The target was oligoribonuclease.

Target sequence: MSDTAPVSVPPVLPKSDLNFVWLDCEMTGLDPEKDRLLEIAVVVTGPELEPRVEGPVFAIHQSDALLDGMDAWNKGTHGRSGLIEKVRASTVTEAEAEQAILEFLARYVRKGVAPMCGNSIGQDRRFLVRYMPKLEAFFHYRNVDVSTLKELSRRWKPEVYASFKKAQKHTALADVHESIEELAHYRKHLLVP

Starting minibinder: MTAKEIFDEFIEELKENAMESIKEVAKKKKKTGKLDVAALMYVFYGQMEVLEGKMNEKGVDYLDASEEERDEIMNELKAALEELVEEVAAQ

Here is the predicted structure of the unmutated complex.
Amino acid sequence: MSDTAPVSVPPVLPKSDLNFVWLDCEMTGLDPEKDRLLEIAVVVTGPELEPRVEGPVFAIHQSDALLDGMDAWNKGTHGRSGLIEKVRASTVTEAEAEQAILEFLARYVRKGVAPMCGNSIGQDRRFLVRYMPKLEAFFHYRNVDVSTLKELSRRWKPEVYASFKKAQKHTALADVHESIEELAHYRKHLLVP
Amino acid sequence: MTAKEIFDEFIEELKENAMESIKEVAKKKKKTGKLDVAALMYVFYGQMEVLEGKMNEKGVDYLDASEEERDEIMNELKAALEELVEEVAAQ
């Protein structure tokens, strides 16, 4: 799934200001000043977290020097997932991936309206403002950060926190879907309508 | 008033309103020679929140403005903040 996303043909999701845009990035490390993007995936959902429309997934080409300079944890994690091989083989630049994602998102949301959704999504924004600034600017400045609910659940309803299990596959698309599932879990068990 | 008209008034007070946050970004730029784009992004978000508050006081919802008007506001605010950082860092 990570280097060629299947064509998904879900029920039609109409363009709406209330659609959620879900995003995850994989990076060479934690410092946006020196680290770079390796993979990015987006998914759009309706306001009820369904239907889901998968956007393009890109492994973004990076130099051998950058990849070889990663710390042991990142080399191990991205090696086991196969991401390093995909990045080396990729011919996709950051700008090309950015443009394709923008074209996808424009079908489902107006520019500047949708919050950026994900887990610890502020870190993704720090990378995007540097390396995909048009994509970062496409979002409203607010976030829907599932990690906020994770921390509230851990404190207020630890049984709800403990009952959600993640595979921790460390691929962008899988992590996006897990973030959506996690929000759905907290919507049902933590947040009372 | 329109969102743009409220923004035009807001921008005239930007230096005073943003100075504390800008000083930290300018200090880092002076030290390293490089603009910390992520730090400036957070200054921008803070100023957008203040601006939207002022709009709400006047009964205006920023998100009801046209895409063109929102783009103008966003781009002008970003440019003004960058210019302010450069100005302060040069002192």

All structures and binding changes described here were predicted by a computational model, and none was measured.

## Mutant 1: M41W, Y45H

In binder helix 2, M41 lay against target R125, V129 and E136, while Y45 hydrogen-bonded to target R125 and E136 and touched Y141. Replacing both was expected to reduce affinity, and the starting design remained the parent sequence. No reliable binding mode emerged. Tryptophan may have been too bulky, or histidine too short to keep the tyrosine's hydrogen bonds.

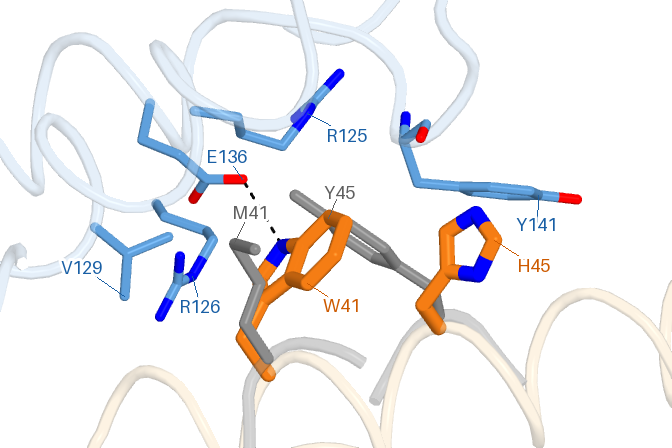
M41W and Y45H, with old side chains in gray, new ones in orange, and target R125, R126, V129, E136 and Y141 in blue. The close-ups each come from a single predicted structure, whose polar contacts are dashed; the discussion ignores those that don't recur across predictions.

## Mutant 2: V37E, A38S, G46E

Binder V37 and A38, in helix 2, touched target V129 and R126 respectively; G46 had no consistent partner. By the model, the mutant was less likely to bind, and it was discarded. Its placement was uncertain, possibly because polar groups suited these packing sites poorly.

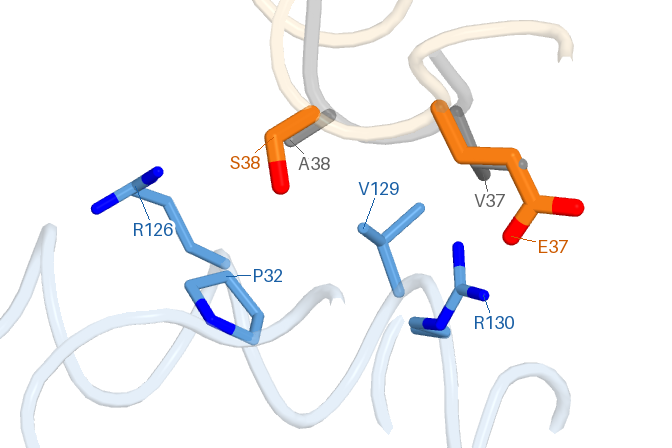
A38S and V37E near target P32, R126, V129 and R130.

## Mutant 3: Y42E

Y42, in binder helix 2, only grazed target G122 and R126. Glutamate left predicted affinity about unchanged and was not adopted. It found no steady partner, and the binder's M41 contact with target E136 and Y45 hydrogen bond to target R125 disappeared. The ring at position 42 apparently contributed little.

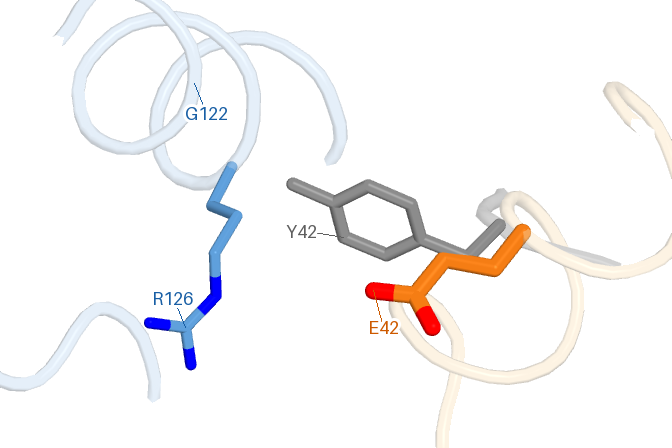
Y42E beside target G122 and R126.

## Mutant 4: E49Q, E52M

Both helix 2 glutamates met target Y141, E49 marginally and E52 through packing and a hydrogen bond. The mutant was far inferior by the score and was rejected. No convincing complex formed, perhaps because two negative charges had been removed near target R142.

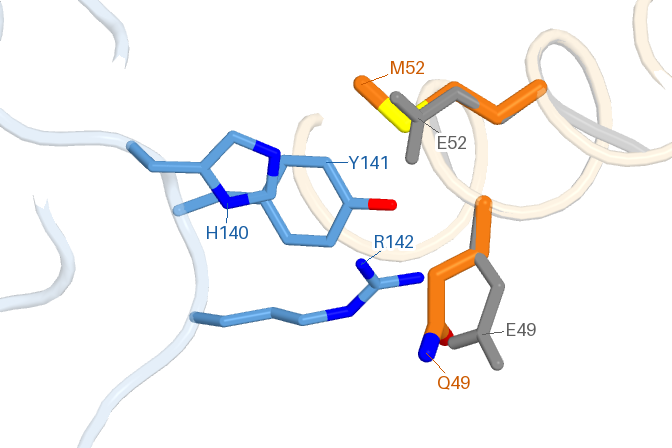
E52M and E49Q superposed on the parent pose, with target H140, Y141 and R142.

## Mutant 5: M74D

M74, in binder helix 3, rested on target A137. With aspartate there, the score hardly moved, and the parent sequence was retained. D74 made no lasting contact, suggesting that the methionine's packing was dispensable.

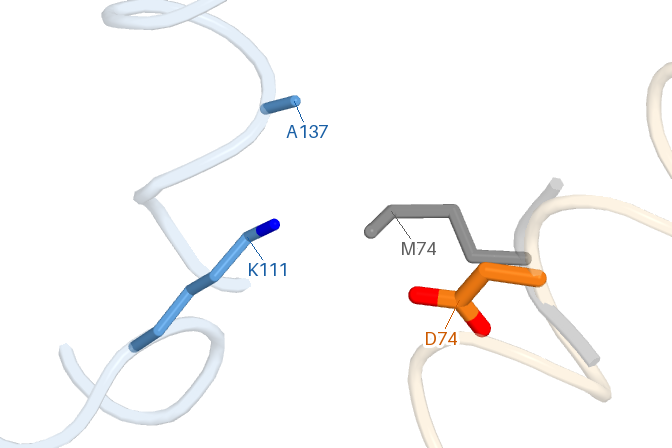
M74D near target K111 and A137.

## Mutant 6: R70I, D71W

In binder helix 3, R70 hydrogen-bonded to the backbone of target K111 while lying near the similarly charged R110. Binder D71 packed and formed a salt bridge with that lysine. The replacements were expected to reduce affinity and were dropped. The binder could not be placed reliably, plausibly because hydrophobic side chains could not reproduce these polar links.

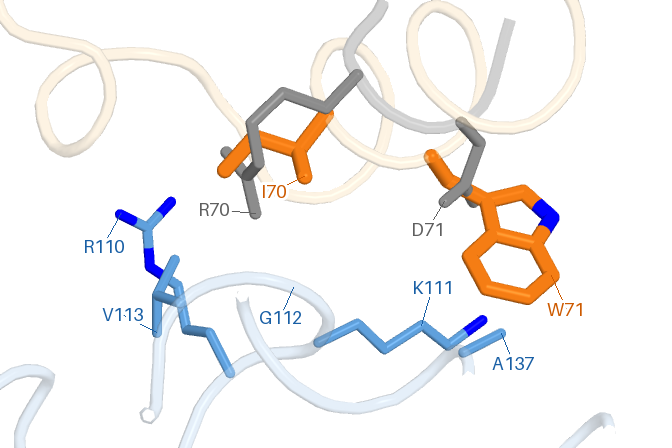
R70I and D71W with target R110, K111, V113 and A137.

## Mutant 7: V37W, M48L

From binder helix 2, V37 contacted target V129 and M48 contacted target Y141. The model judged this mutant less likely to bind, so the parent sequence stood. With no dependable pose, crowding by tryptophan and a poorer fit of branched leucine against the ring both remained possible causes.

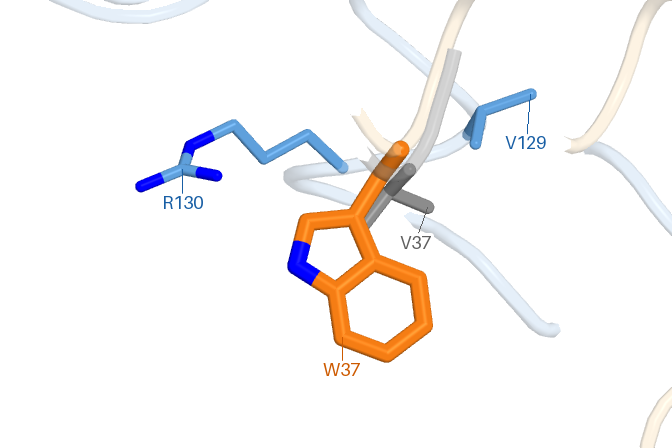
V37W beside target V129 and R130.

## Mutant 8: V37L, E52D

Binder V37 sat against target V129, and E52 packed and hydrogen-bonded with target Y141. Together the replacements were expected to enhance affinity, and the mutant became the parent sequence. L37 now leaned on target R130, and D52 formed a salt bridge with target R142. Either the longer hydrophobic side chain or the repositioned carboxylate could have helped.

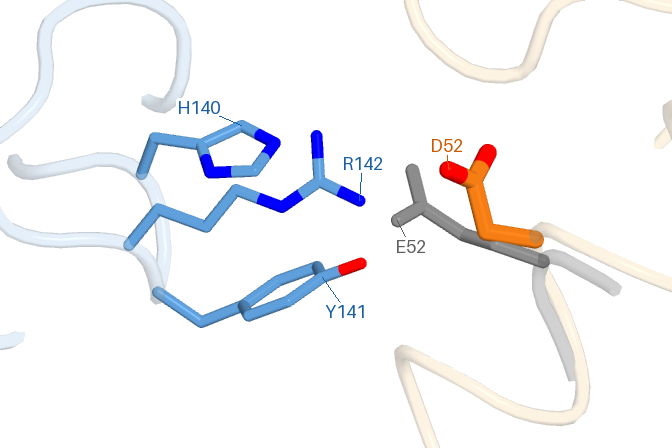
E52D with target H140, Y141 and R142.

## Mutant 9: Y42E, Y62W

Binder Y42 brushed target G122 and R126, whereas Y62, in a binder loop, had no regular contact. The mutant proved superior by the score, and both replacements were carried forward. E42 had no steady partner and W62 merely skimmed target H140. Binder M41 lost its packing on target R125 and E136, as did binder L63 on target H140, so the contacts did not explain the gain. The earlier neutrality of Y42E hinted at a role for W62, which was not tested alone.

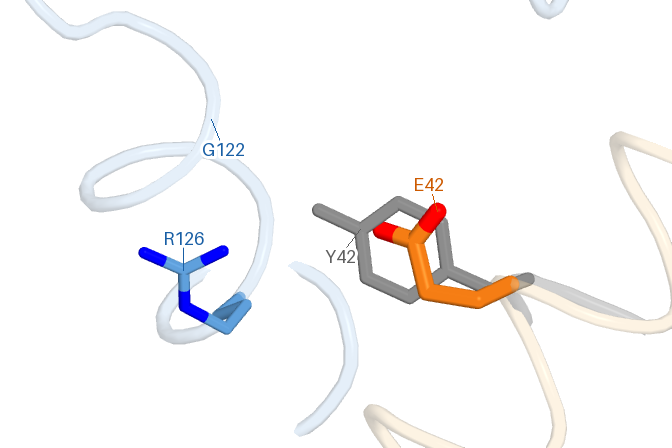
Y42E near target G122 and R126.

## Mutant 10: D52K, R70W

In the parent sequence, D52 paired with target R142 and hydrogen-bonded to target Y141, while R70 bonded to the backbone of target K111. Binding was much less likely by the model, and neither replacement was kept. The complex was poorly defined. Lysine may have been repelled by target R142, and tryptophan may have forfeited the backbone hydrogen bond.

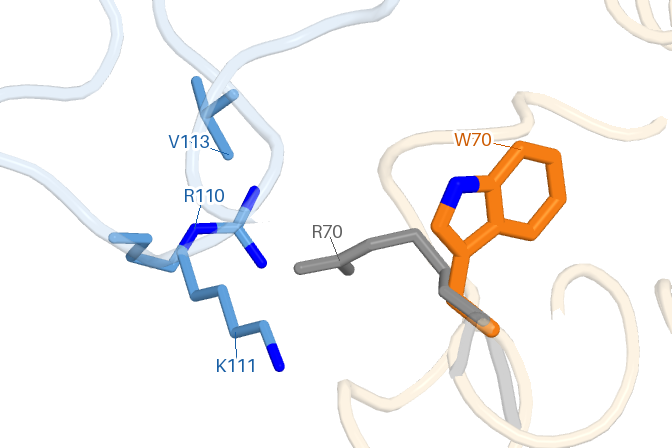
R70W superposed on the parent pose, with target R110, K111 and V113.

## Mutant 11: M74Q

By this stage, binder M74 had no persistent contact with the target. Glutamine was expected to enhance affinity and entered the parent sequence. Q74 also lacked a partner, leaving the improvement unexplained by contacts.

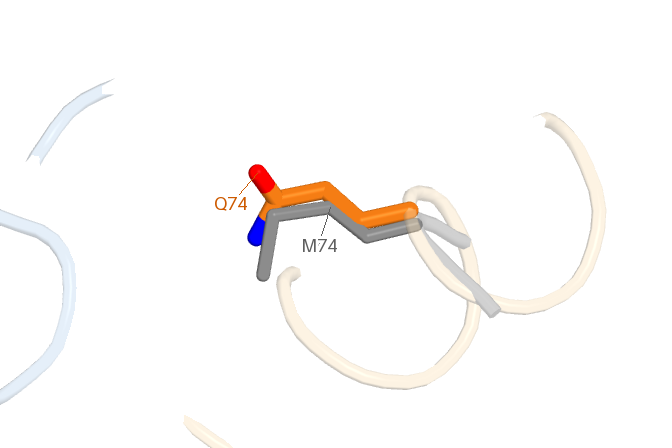
M74Q, with no target residue close enough to be drawn.

## Mutant 12: E49D, D52E, L63E

Binder E49 and D52 each touched target Y141 and formed a salt bridge with target R142. Binder loop residue L63 lay on target V113 and made a backbone hydrogen bond to target R110. By the score the mutant was greatly inferior, and it was set aside. No trustworthy pose was found. Changing the acids' lengths may have misaligned them, or a charge may have been unwelcome against target V113.

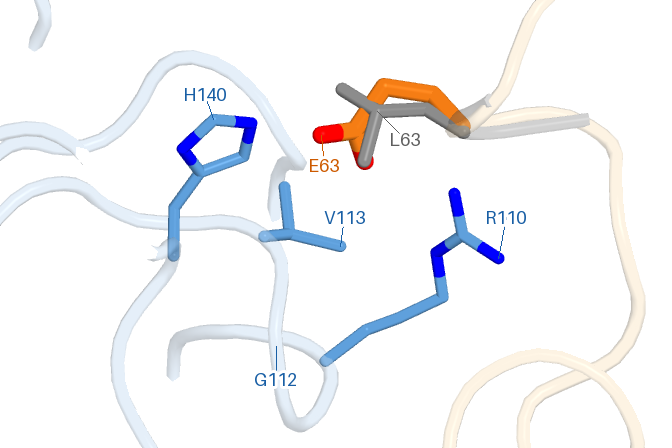
L63E superposed on the parent pose, with target R110, G112, V113 and H140.

## Mutant 13: L37P, F44K, E82L

Binder L37 now touched target V129 and R130 only lightly; F44 in helix 2 and E82 in helix 3 had no stable target contacts. This mutant was more likely to bind, by the model, and became the parent sequence. P37 packed against target R130, while K44 and L82 remained unengaged.

Elsewhere, binder K28 and D36 gained salt bridges to target E33 and R130 respectively, and binder M41 returned to target R125. Hydrogen bonds from binder Y45 to target R125 and from binder D52 to target Y141 were lost. Proline, often tolerated at the start of a helix, may have settled the adjoining loop, although its effect was not isolated.

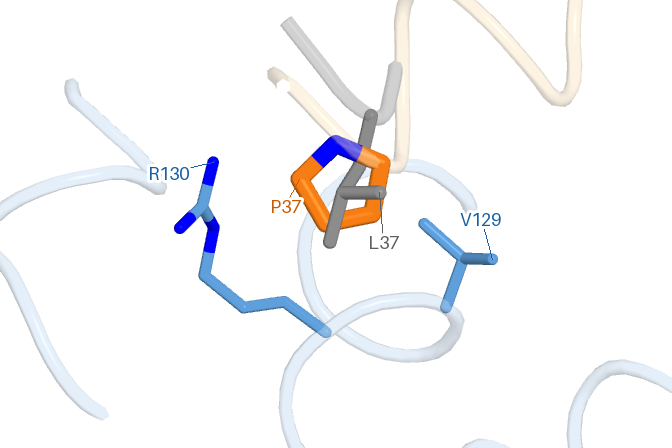
L37P beside target V129 and R130.

## Mutant 14: K28R, E49K

K28, in binder helix 1, paired with target E33, and binder E49 engaged target Y141 and R142. The replacements were expected to reduce affinity sharply and were rejected. R28 preserved its salt bridge, but K49 lost the link to R142 and scarcely reached Y141. The charge reversal was therefore the likelier cause.

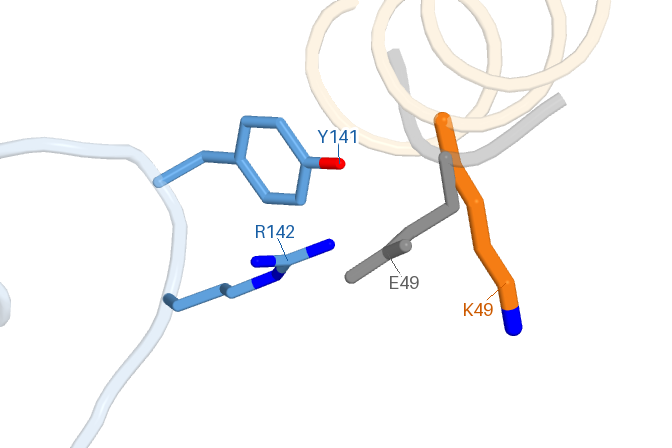
E49K with target Y141 and R142.

## Mutant 15: A38D, E49D, M55A

In binder helix 2, A38 touched target R126, E49 engaged target Y141 and R142, and M55 had no steady partner. The model rated the mutant far less likely to bind, and the parent sequence stayed. D38 kept its packing and added a salt bridge to target R130; A55 made no regular contact. D49 still paired with target R142 but no longer packed on Y141. That loss, or the cost of partly burying D38, may have outweighed the new salt bridge.

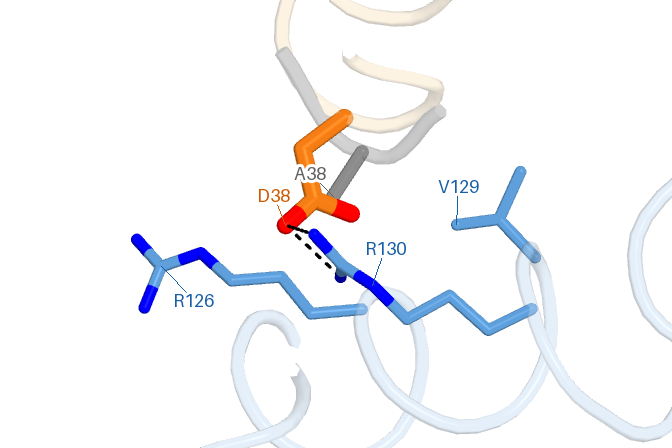
A38D near target R126, V129 and R130.

## Mutant 16: Y45V, D71N

Binder Y45 lay against target R125, E136 and Y141, hydrogen-bonding to E136, while binder D71 paired with target K111. Much inferior by the score, the mutant was not retained. Its binding mode was unresolved. Valine lacks tyrosine's reach and hydroxyl, and asparagine lacks aspartate's charge, so either could have been responsible.

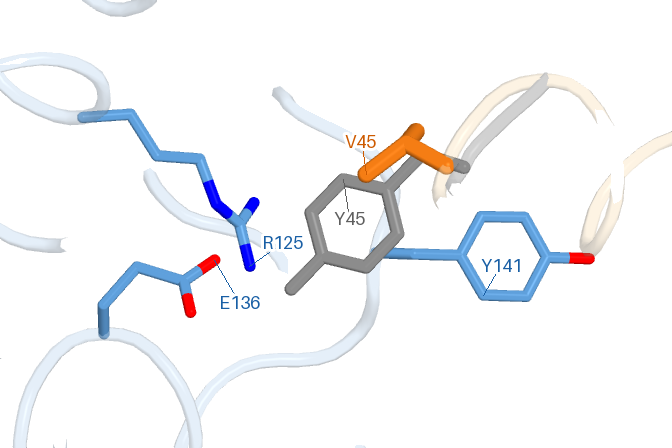
Y45V superposed on the parent pose, with target R125, E136 and Y141.

## Mutant 17: D52A

Binder D52 formed a salt bridge with target R142. The alanine mutant was about as likely to bind, by the model, and the parent sequence was kept. A52 only brushed target Y141 and R142, while binder W62 and L63 gained packing on target Y141 and H140 respectively. The salt bridge seemed dispensable, perhaps because this packing compensated.

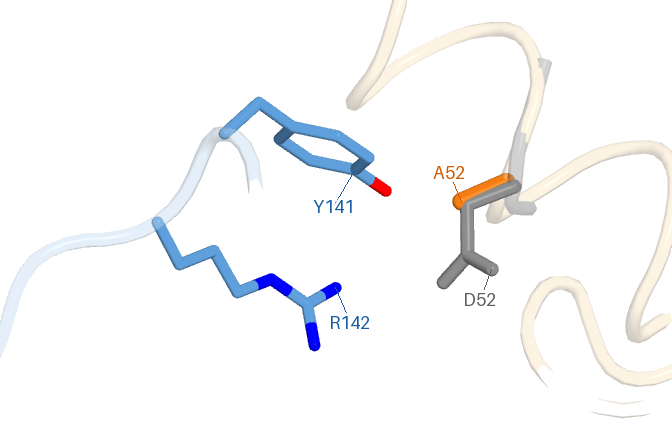
D52A beside target Y141 and R142.

## Resulting design

The best design was mutant 13, which carried L37P and the earlier retained replacements, differing from the start by V37P, Y42E, F44K, E52D, Y62W, M74Q and E82L. It was far superior to the start by the score, and its interface was predicted with confidence.

Final sequence: MTAKEIFDEFIEELKENAMESIKEVAKKKKKTGKLDPAALMEVKYGQMEVLDGKMNEKGVDWLDASEEERDEIQNELKAALLELVEEVAAQ

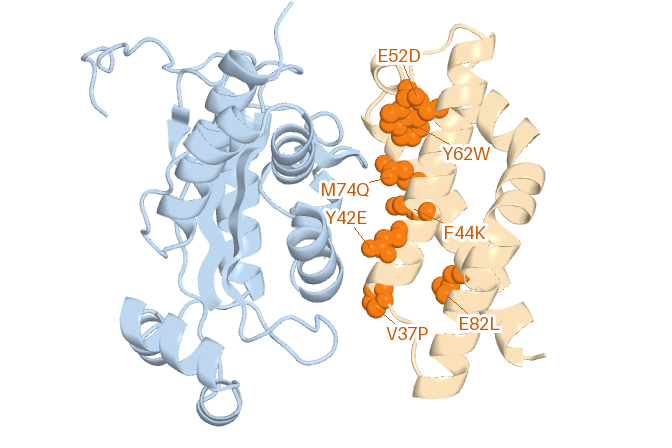
The whole final complex, with the target in pale blue, the binder in pale orange and side chains that differ from the start as orange spheres.

The predictions favored a binder whose helix 2 combined close packing with acidic groups facing the target's arginines. Glutamate at binder position 49 appeared especially important, being long enough to lie on target Y141 while pairing with R142. Every mutant that altered it fared far worse, although none altered it alone. The favored packing came from binder Y45 and M41 against target R125 and E136, binder M48 against target Y141, and the compact, nonpolar binder P37 and A38 against target R130 and R126.

Around this core, the preferred design paired binder K28, D36 and D71 with target E33, R130 and K111 respectively, set binder L63 on target V113, and bonded binder R70 to the target K111 backbone. Binder E42 and D52 also paired with target R126 and R142 in the final model, but single replacements suggested that neither acid was essential. Glutamine was favored at binder position 74 without an evident contact.

On the evidence of combined replacements, the predictions disfavored positive charge at binder positions 49 and 52, a shorter or neutral side chain at 49, and acids at 37, 38 or 63. They also disfavored losing Y45 and placing tryptophan at 37, 41, 70 or 71.